# Editing a minibinder against a Streptomyces dehydratase

Target, a Streptomyces dehydratase (possibly a single domain of it): MGQVLGTSADHRIDQERVDAFARVTGDDQWIHVDPGRARAAGGTIVHGHLLLSLIPVMSTEAFTVTDAVRTVNHRLDGVRFRAPVPTGEGVRGRFRLTGARPRVRDWYELVLGVEIELLDGPVVCRAVQTYLCALRT

Starting binder, 82 residues: GKYTLEEIEAILEKRLNEAAEGKNLFTVKEEDGQLLILVKGENKTTIYRIDEKTAGKFEEILKEIIKQVKKELKEAKKREAQ

This is the structural model for those sequences.
Amino acid sequence: MGQVLGTSADHRIDQERVDAFARVTGDDQWIHVDPGRARAAGGTIVHGHLLLSLIPVMSTEAFTVTDAVRTVNHRLDGVRFRAPVPTGEGVRGRFRLTGARPRVRDWYELVLGVEIELLDGPVVCRAVQTYLCALRT
Amino acid sequence: GKYTLEEIEAILEKRLNEAAEGKNLFTVKEEDGQLLILVKGENKTTIYRIDEKTAGKFEEILKEIIKQVKKELKEAKKREAQ
């Protein structure tokens, strides 16, 4: 398949968002949450998992499936973090449809190739997201 | 209306190409016993799906897809006019 579906809106990830994610997850390593200490390293950076957490909202901005009443995360495969994202930068997600197949009862599967990129490039994260979609009855 | 998926695919290609006025606004693909119809907006794709279970509703679904293709054609023409 490999058909490009769309590109999300721009998502800016400022220090407030990084700090909130750190609080929610407990991942408060100094490179994420301590700007003073991170200054020597060029500033704080965004958690890799925060980038992954944006995939659902980015998906809704890149495509719609008209006969699905509910979409559920099923699998996230092949995750590669390719470059750090400095805090304050914007990112967007690019989605490709790489597979689709029926599942049991009233469900089907969509497989998406996802690239998360800085607004000026490069790609900073690649992943394969599989959704299960529930059909209307 | 009883149609096979092959017949539905052929009708989709003809009717959607007419609705799109020949512009590249949709893709029809067969995959694993289902038809996927991708209607392309500027940054967002609307995905329609038809399989043997839903083929009986083809005419209803076709109307929805044509409406979406015409919407995207209108939007594409606006962008070209700028």
């Amino acid at each position: 398949m490999g058909q490009v579906l769309g590109t999300s809106a721009d998502h800016r990830i400022d220090q407030e968002r990084v700090d909130a994610f750190a609080r929610v997850t407990g991942d408060d390593q100094w490179i994420h949450v301590d700007p003073g200490r991170a200054r020597a390293a060029g500033g704080t950076i965004v958690h890799g998992h925060l980038l992954l957490s944006l995939i659902p909202v980015m998906s809704t901005e890149a495509f719609t499936v008209t006969d699905a009443v509910r979409t559920v995360n099923h699998r996230l495969d092949g995750v590669r973090f390719r470059a750090p994202v400095p805090t304050g930068e914007g990112v967007r997600g690019r989605f490709r449809l790489t597979g689709a197949r029926p599942r049991v009862r009233d469900w089907y599967e969509l497989v998406l190739g996802v690239e998360i990129e800085l607004l000026d490039g490069p790609v900073v994260c690649r992943a394969v997201q599989t959704y299960l979609c529930a059909l209307r009855t | 209306g009883k149609y096979t998926l092959e017949e539905i695919e052929a009708i989709l290609e003809k009717r959607l190409n007419e609705a799109a006025e020949g512009k590249n606004l949709f893709t029809v693909k067969e995959e694993d016993g289902q038809l996927l119809i991708l209607v392309k907006g500027e940054n967002k794709t609307t995905i329609y799906r038809i399989d043997e279970k839903t083929a009986g509703k083809f005419e209803e679904i076709l109307k929805e897809i044509i409406k979406q293709v015409k919407k995207e054609l209108k939007e594409a023409k606006k962008r070209e006019a700028q």

The binder's third strand pairs with the target's backbone at Leu5, Thr7, Ala62, Thr64 and Thr66. Its other strands and loops reach target Met1, Gln3 and the region from Ala100 to Tyr108. All structures and outcomes here are model predictions rather than measurements. Each mutant is made from, and compared with, the best design so far, called the incumbent.

## K29I and K40H

Binder Lys29, on the first strand, rests against target Met1, while Lys40 grazes Gln3. Predicted binding is improved, and both edits are carried forward. Ile29 reaches target Met1 and Gln3, His40 makes no lasting contact, and binder Glu31 loses its hydrogen bond to target Ala100. Isoleucine suits strands and may pack better here, though neither edit is isolated.

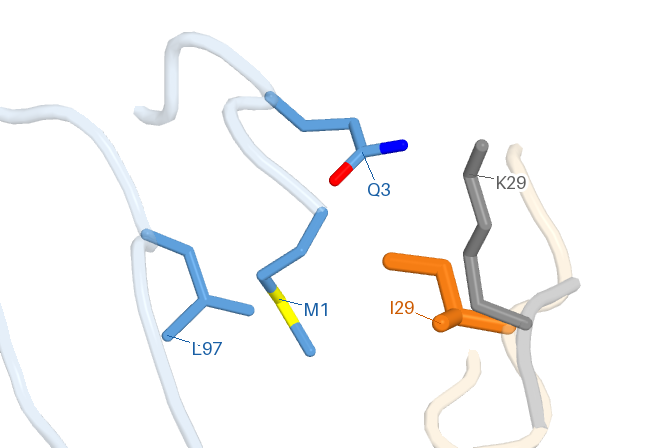
K29I beside target Met1, Gln3 and Leu97, with the old side chain gray, the new one orange and target residues blue. Throughout, dashed lines are the polar contacts of just the one model drawn; the description keeps to bonds found in a majority of the models.

## L36M and K44L

On the second strand, binder Leu36 brushes target Leu97 and Ala100. Lys44 hydrogen-bonds to the target's Thr60 backbone and lies along Glu61, Ala62 and Phe63. The pair is expected to hurt badly. Met36 packs against Ala100, while Leu44 keeps only Ala62 and Phe63. Either edit could be responsible.

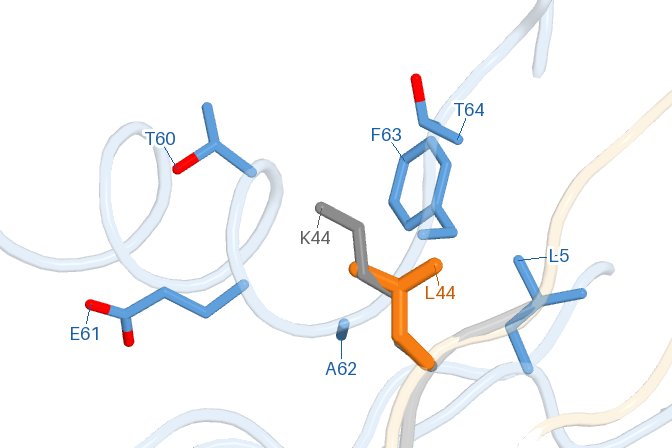
K44L with target Thr60 through Thr64.

## N17A and D32Y

Binder Asn17 sits in a helix without steady target contact, and the loop residue Asp32 leans on target Arg101 and Pro102. Predicted binding is essentially unchanged, so the incumbent stays. Tyr32 meets the same partners, suggesting that a negative charge is unnecessary there.

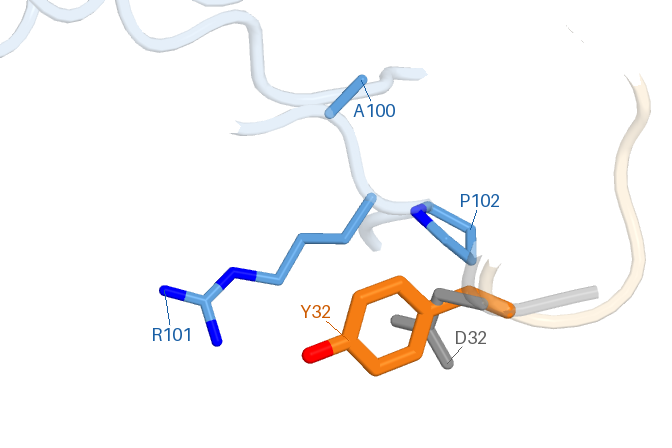
D32Y beside target Ala100, Arg101 and Pro102.

## E31Y and L36R

Binder Glu31 touches target Met1, and Leu36 lies just within reach of Leu97 and Ala100. Predicted binding is sharply reduced. Tyr31 trades Met1 for Ala100, while Arg36 only skims the target. A charge may fit poorly near these nonpolar residues.

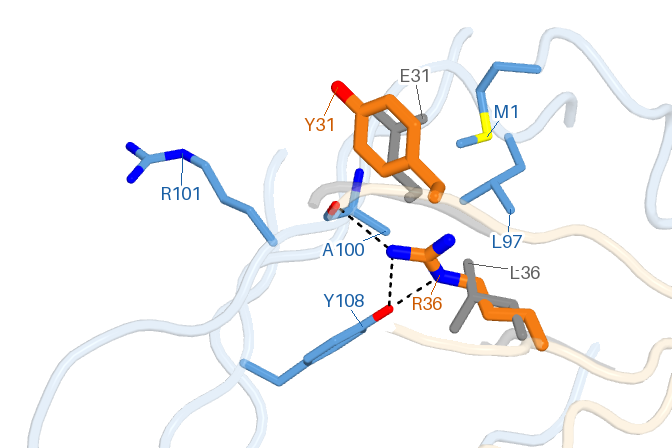
E31Y and L36R near target Met1, Leu97, Ala100 and Tyr108.

## E30F and D32G

Binder Glu30 has no stable target partner, while Asp32 contacts target Arg101 and Pro102. The mutant leaves predicted binding about level and is not kept. Phe30 finds no partner and Gly32 hardly meets the target, so the aspartate's packing probably contributes little.

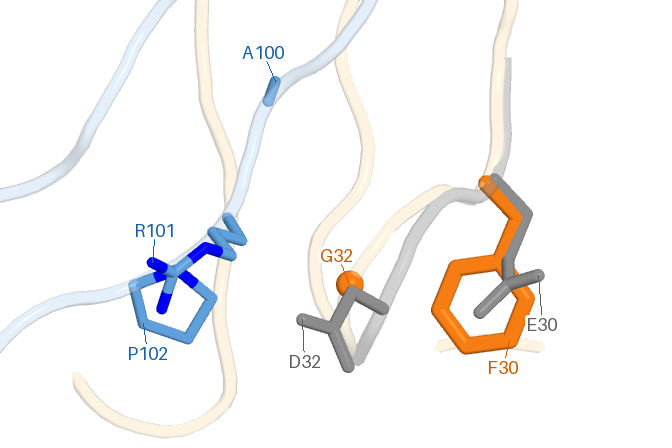
D32G and E30F with target Ala100, Arg101 and Pro102.

## N43R and I47K

Both positions lie on the binder's third strand. Asn43 pairs with the backbone of target Thr7, and Ile47 pairs with Thr64 and Thr66 while packing against Leu5, Phe63 and Val65. These edits are expected to hurt severely. No reliable binding pose emerges, plausibly because lysine puts a charge into a hydrophobic patch.

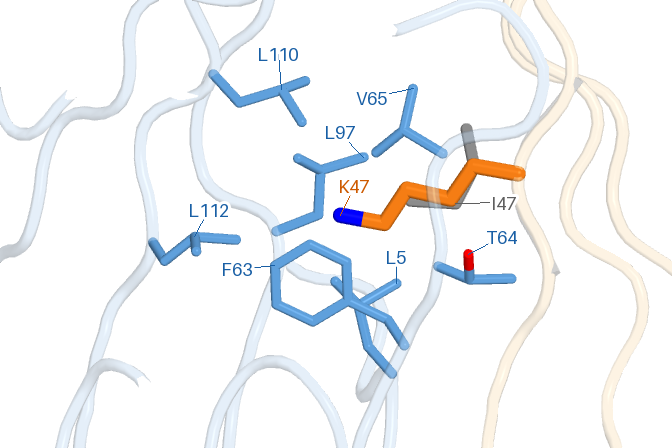
I47K, overlaid on the incumbent's pose, among target Leu5, Phe63, Val65 and Leu97.

## K44Q and I47D

Binder Lys44 runs along target Thr60 to Phe63, and Ile47 covers Leu5, Phe63 and Val65. Predicted binding is greatly reduced. The complex cannot be modelled with confidence, and the cost of burying a charged aspartate is the likelier cause.

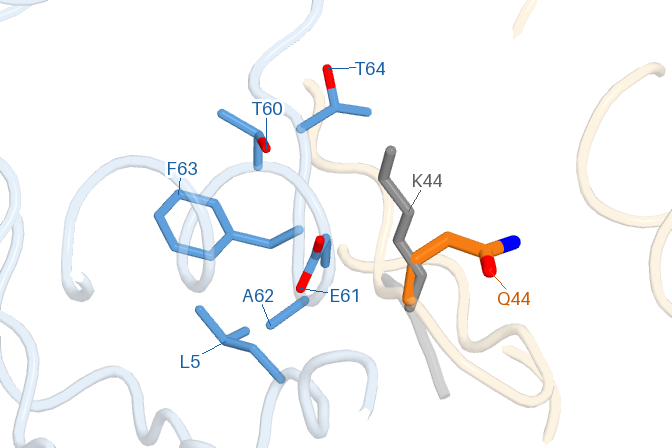
K44Q, overlaid on the incumbent's pose, beside target Thr60 through Thr64.

## L36T and N43V

Binder Leu36 lightly touches target Leu97 and Ala100, and Asn43 bonds to the Thr7 backbone. The expected harm is large. Val43 keeps that bond and Thr36 the same faint contacts, although the binder loses some packing on target Met1, Gln3 and Pro102. The contacts offer no clear explanation.

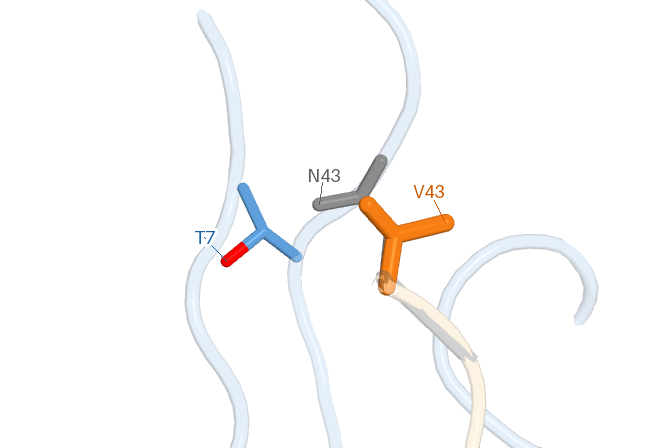
N43V next to target Thr7.

## L38V and I47V

Binder Leu38 sits against target Gln3 and Leu5, and Ile47 against Leu5, Phe63 and Val65. Predicted binding is much reduced. Val38 loses Gln3, Val47 keeps its backbone bonds but packs only on Val65, and the pairing with target Thr7 disappears. The shorter side chains probably underfill the surface around Leu5.

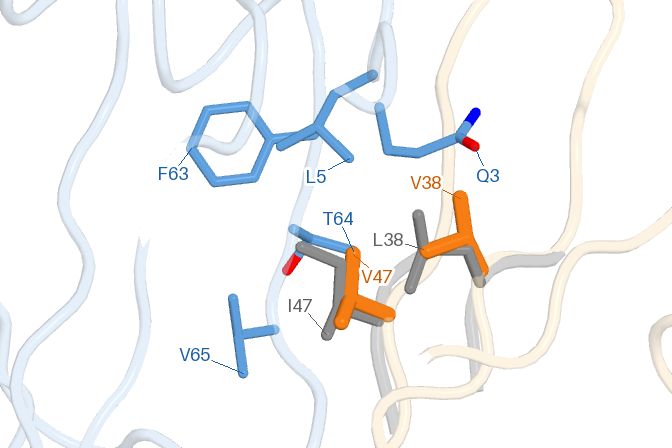
I47V and L38V with target Gln3, Leu5, Phe63 and Val65.

## D32E and K44A

Binder Asp32 meets target Arg101 and Pro102, while Lys44 bonds to Thr60 and packs along Glu61 to Phe63. Predicted binding holds roughly steady, and the incumbent remains. Glu32 retains only Arg101, and Ala44 only Ala62. The lysine thus appears dispensable, so the earlier losses with Leu44 and Gln44 more likely come from those side chains themselves or their accompanying edits.

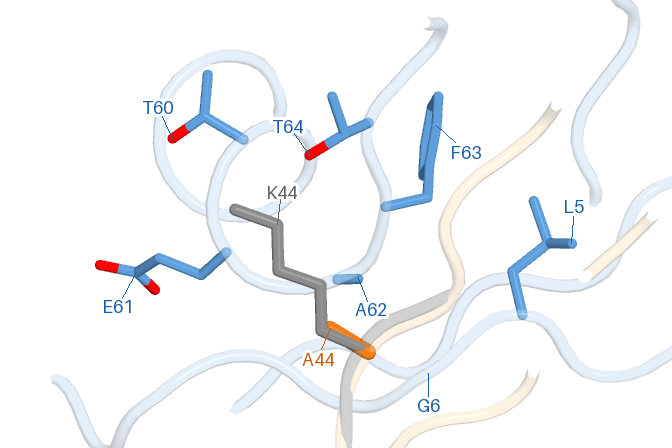
K44A with target Leu5 and Thr60 through Thr64.

## T45V and I47Y

Binder Thr45 hydrogen-bonds with the backbone of target Leu5, Ala62 and Thr64, using its hydroxyl as well at Leu5. Ile47 occupies the neighboring hydrophobic patch. This combination is expected to hurt greatly. Its placement on the target is uncertain. Valine lacks the hydroxyl, and tyrosine may be too bulky for the patch.

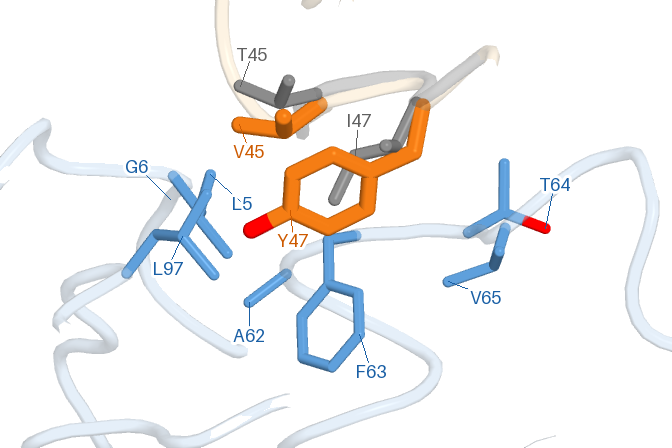
I47Y and T45V, overlaid on the incumbent's pose, near target Leu5, Ala62, Phe63 and Val65.

## T45I and R49Q

Binder Thr45 bonds and packs with target Leu5, while Arg49 forms a salt bridge with Asp67 and rests on Tyr108 and Leu135. Predicted binding is strongly reduced. The binder shifts, and Ile45 takes over Ile47's backbone bonds to target Thr64 and Thr66. Gln49 hydrogen-bonds to Tyr108, but the salt bridge is gone. The original hydroxyl and charge may help hold the strand in register.

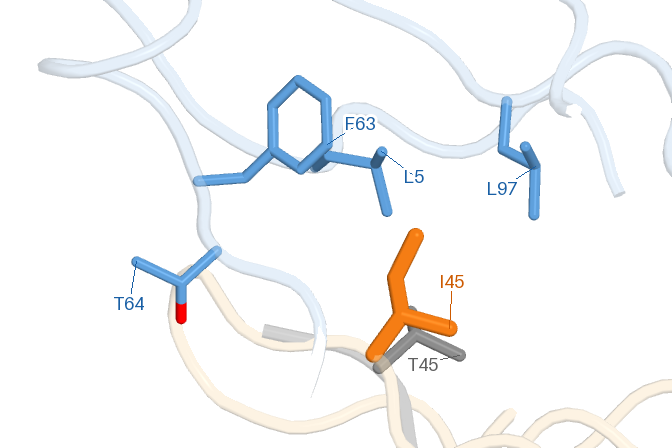
T45I near target Leu5, Phe63, Thr64 and Leu97, with the earlier binder overlaid on the mutant's pose.

## I29Q and I47V

Binder Ile29 contacts target Met1 and Gln3, and Ile47 contacts Leu5, Phe63 and Val65. The edits are expected to hurt, though less drastically than L38V with I47V. Gln29 loses Gln3, and Val47 again loses Leu5 and Phe63. The difference in severity suggests that shortening Leu38 carries its own cost.

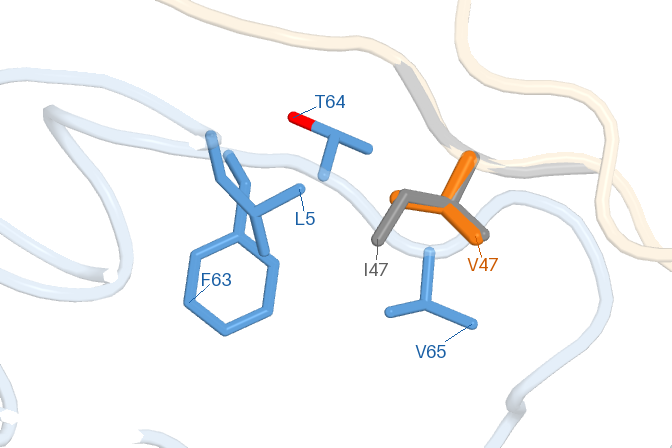
I47V with target Leu5, Phe63, Thr64 and Val65.

## L38V and R49K

Binder Leu38 covers target Gln3 and Leu5, and Arg49 engages Asp67, Tyr108 and Leu135. Predicted binding is heavily reduced. No dependable pose results. Lysine preserves the charge but lacks arginine's broad, flat tip, although Val38 could also explain the loss.

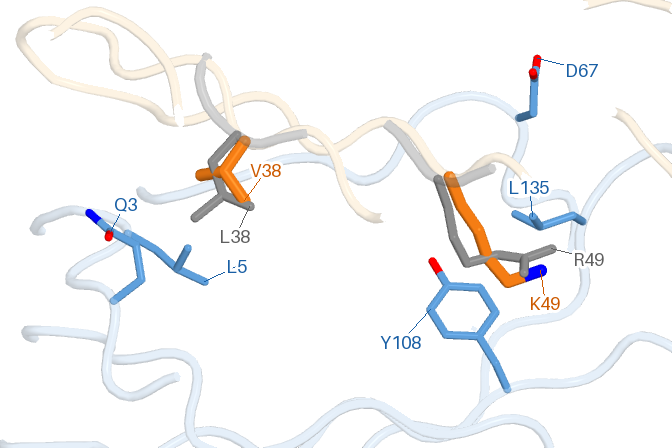
R49K and L38V with target Gln3, Leu5, Asp67, Tyr108 and Leu135.

## D32Y and Q34T

Binder Asp32 lies on target Arg101 and Pro102, and Gln34, on the second strand, only grazes Ala100 to Pro102. Predicted binding is improved, making this mutant the incumbent. Tyr32 keeps the loop's contacts, Thr34 and Leu36 now pack against target Tyr108, and Arg49 adds packing on Asp67. Since D32Y made no difference alongside N17A, the compact, strand-favoring threonine probably drives the gain, perhaps together with the tyrosine.

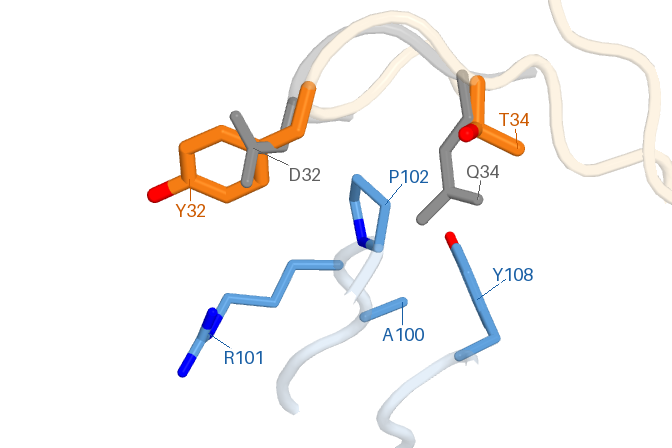
D32Y and Q34T beside target Ala100, Arg101, Pro102 and Tyr108.

## T34Y and K57Q

Binder Thr34 rests on target Tyr108, while the loop residue Lys57 has no persistent contact. Predicted binding is substantially reduced. Tyr34 reaches instead to target Pro102 and the Ala100 backbone, and Leu36 also loses Tyr108. With Gln57 still making no contact, the large ring at 34 is the probable cause.

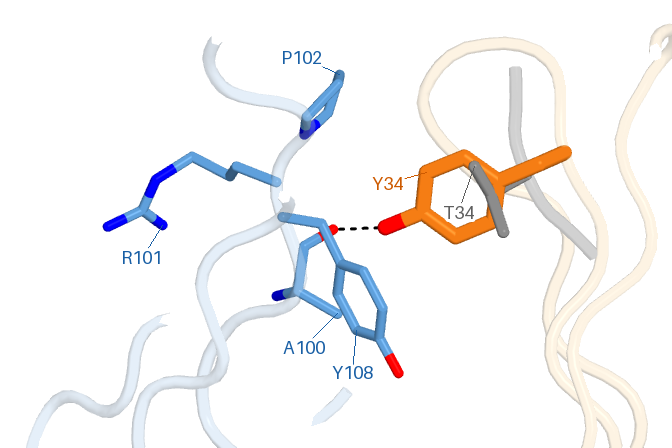
T34Y with target Ala100, Arg101, Pro102 and Tyr108.

## T45W and R49A

Binder Thr45 joins target Leu5, Ala62 and Thr64, and Arg49 makes the Asp67 salt bridge. Together the edits are expected to hurt a great deal. The model settles on no trustworthy pose. Tryptophan likely crowds the paired strands, while alanine cannot form the bridge.

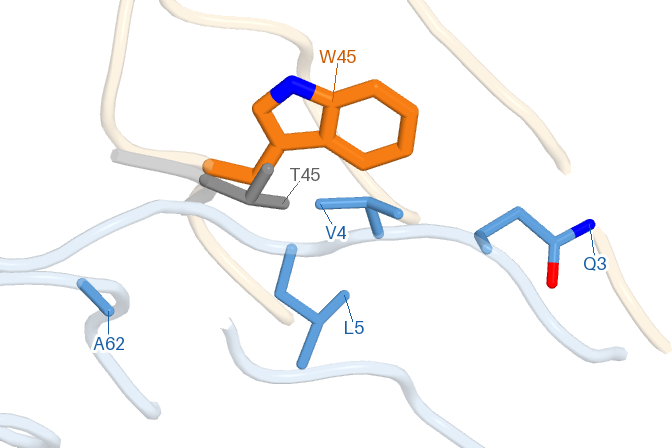
T45W near target Gln3, Val4, Leu5 and Ala62.

## T27H and N43S

On the first strand, binder Thr27 just reaches target Gln3, while Asn43 pairs with Thr7. Predicted binding is effectively unchanged, and neither edit is kept. His27 packs against Gln3 to no evident benefit. Ser43 preserves the Thr7 bond, as expected for a contact made through the backbone.

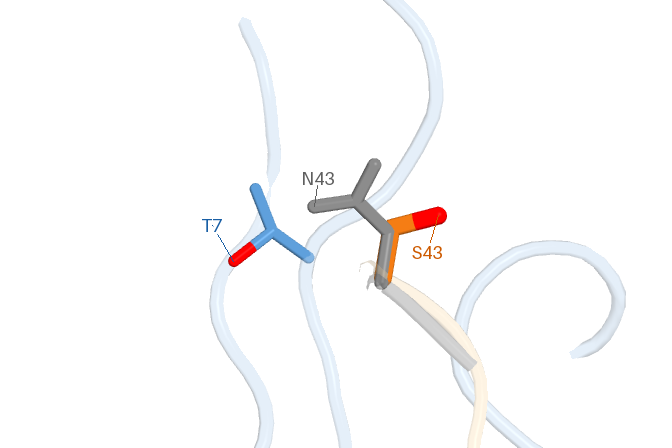
N43S next to target Thr7.

## The resulting design

The best design carries K29I, D32Y, Q34T and K40H. Its modelled interface is confident, and predicted binding is greatly improved over the start.

Final binder: GKYTLEEIEAILEKRLNEAAEGKNLFTVIEEYGTLLILVHGENKTTIYRIDEKTAGKFEEILKEIIKQVKKELKEAKKREAQ

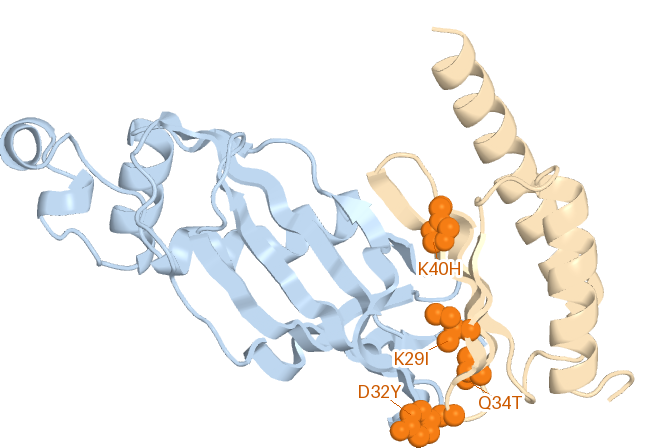
The final complex, with the target pale blue, the binder pale orange and side chains that differ from the start as orange spheres.

## What this target wants

The predictions favor a binder strand, residues 43 to 49, paired with the target's backbone. It works best with a small hydroxyl-bearing threonine at 45 against target Leu5, a hydrophobic isoleucine at 47 against Leu5 and Val65, and arginine at 49 for Asp67, Tyr108 and Leu135. Alongside it, they favor Leu38 over target Leu5, Ile29 by Gln3, and compact Thr34 with Leu36 against Tyr108.

Binder position 32 tolerates varied side chains, 43 accepts serine, and 44 accepts alanine. Because edits come in pairs, individual preferences remain inferences. The predictions weigh against charge or bulk at 47, shortening 38 or 47, a large ring at 34, and replacing Leu36, Thr45 or Arg49.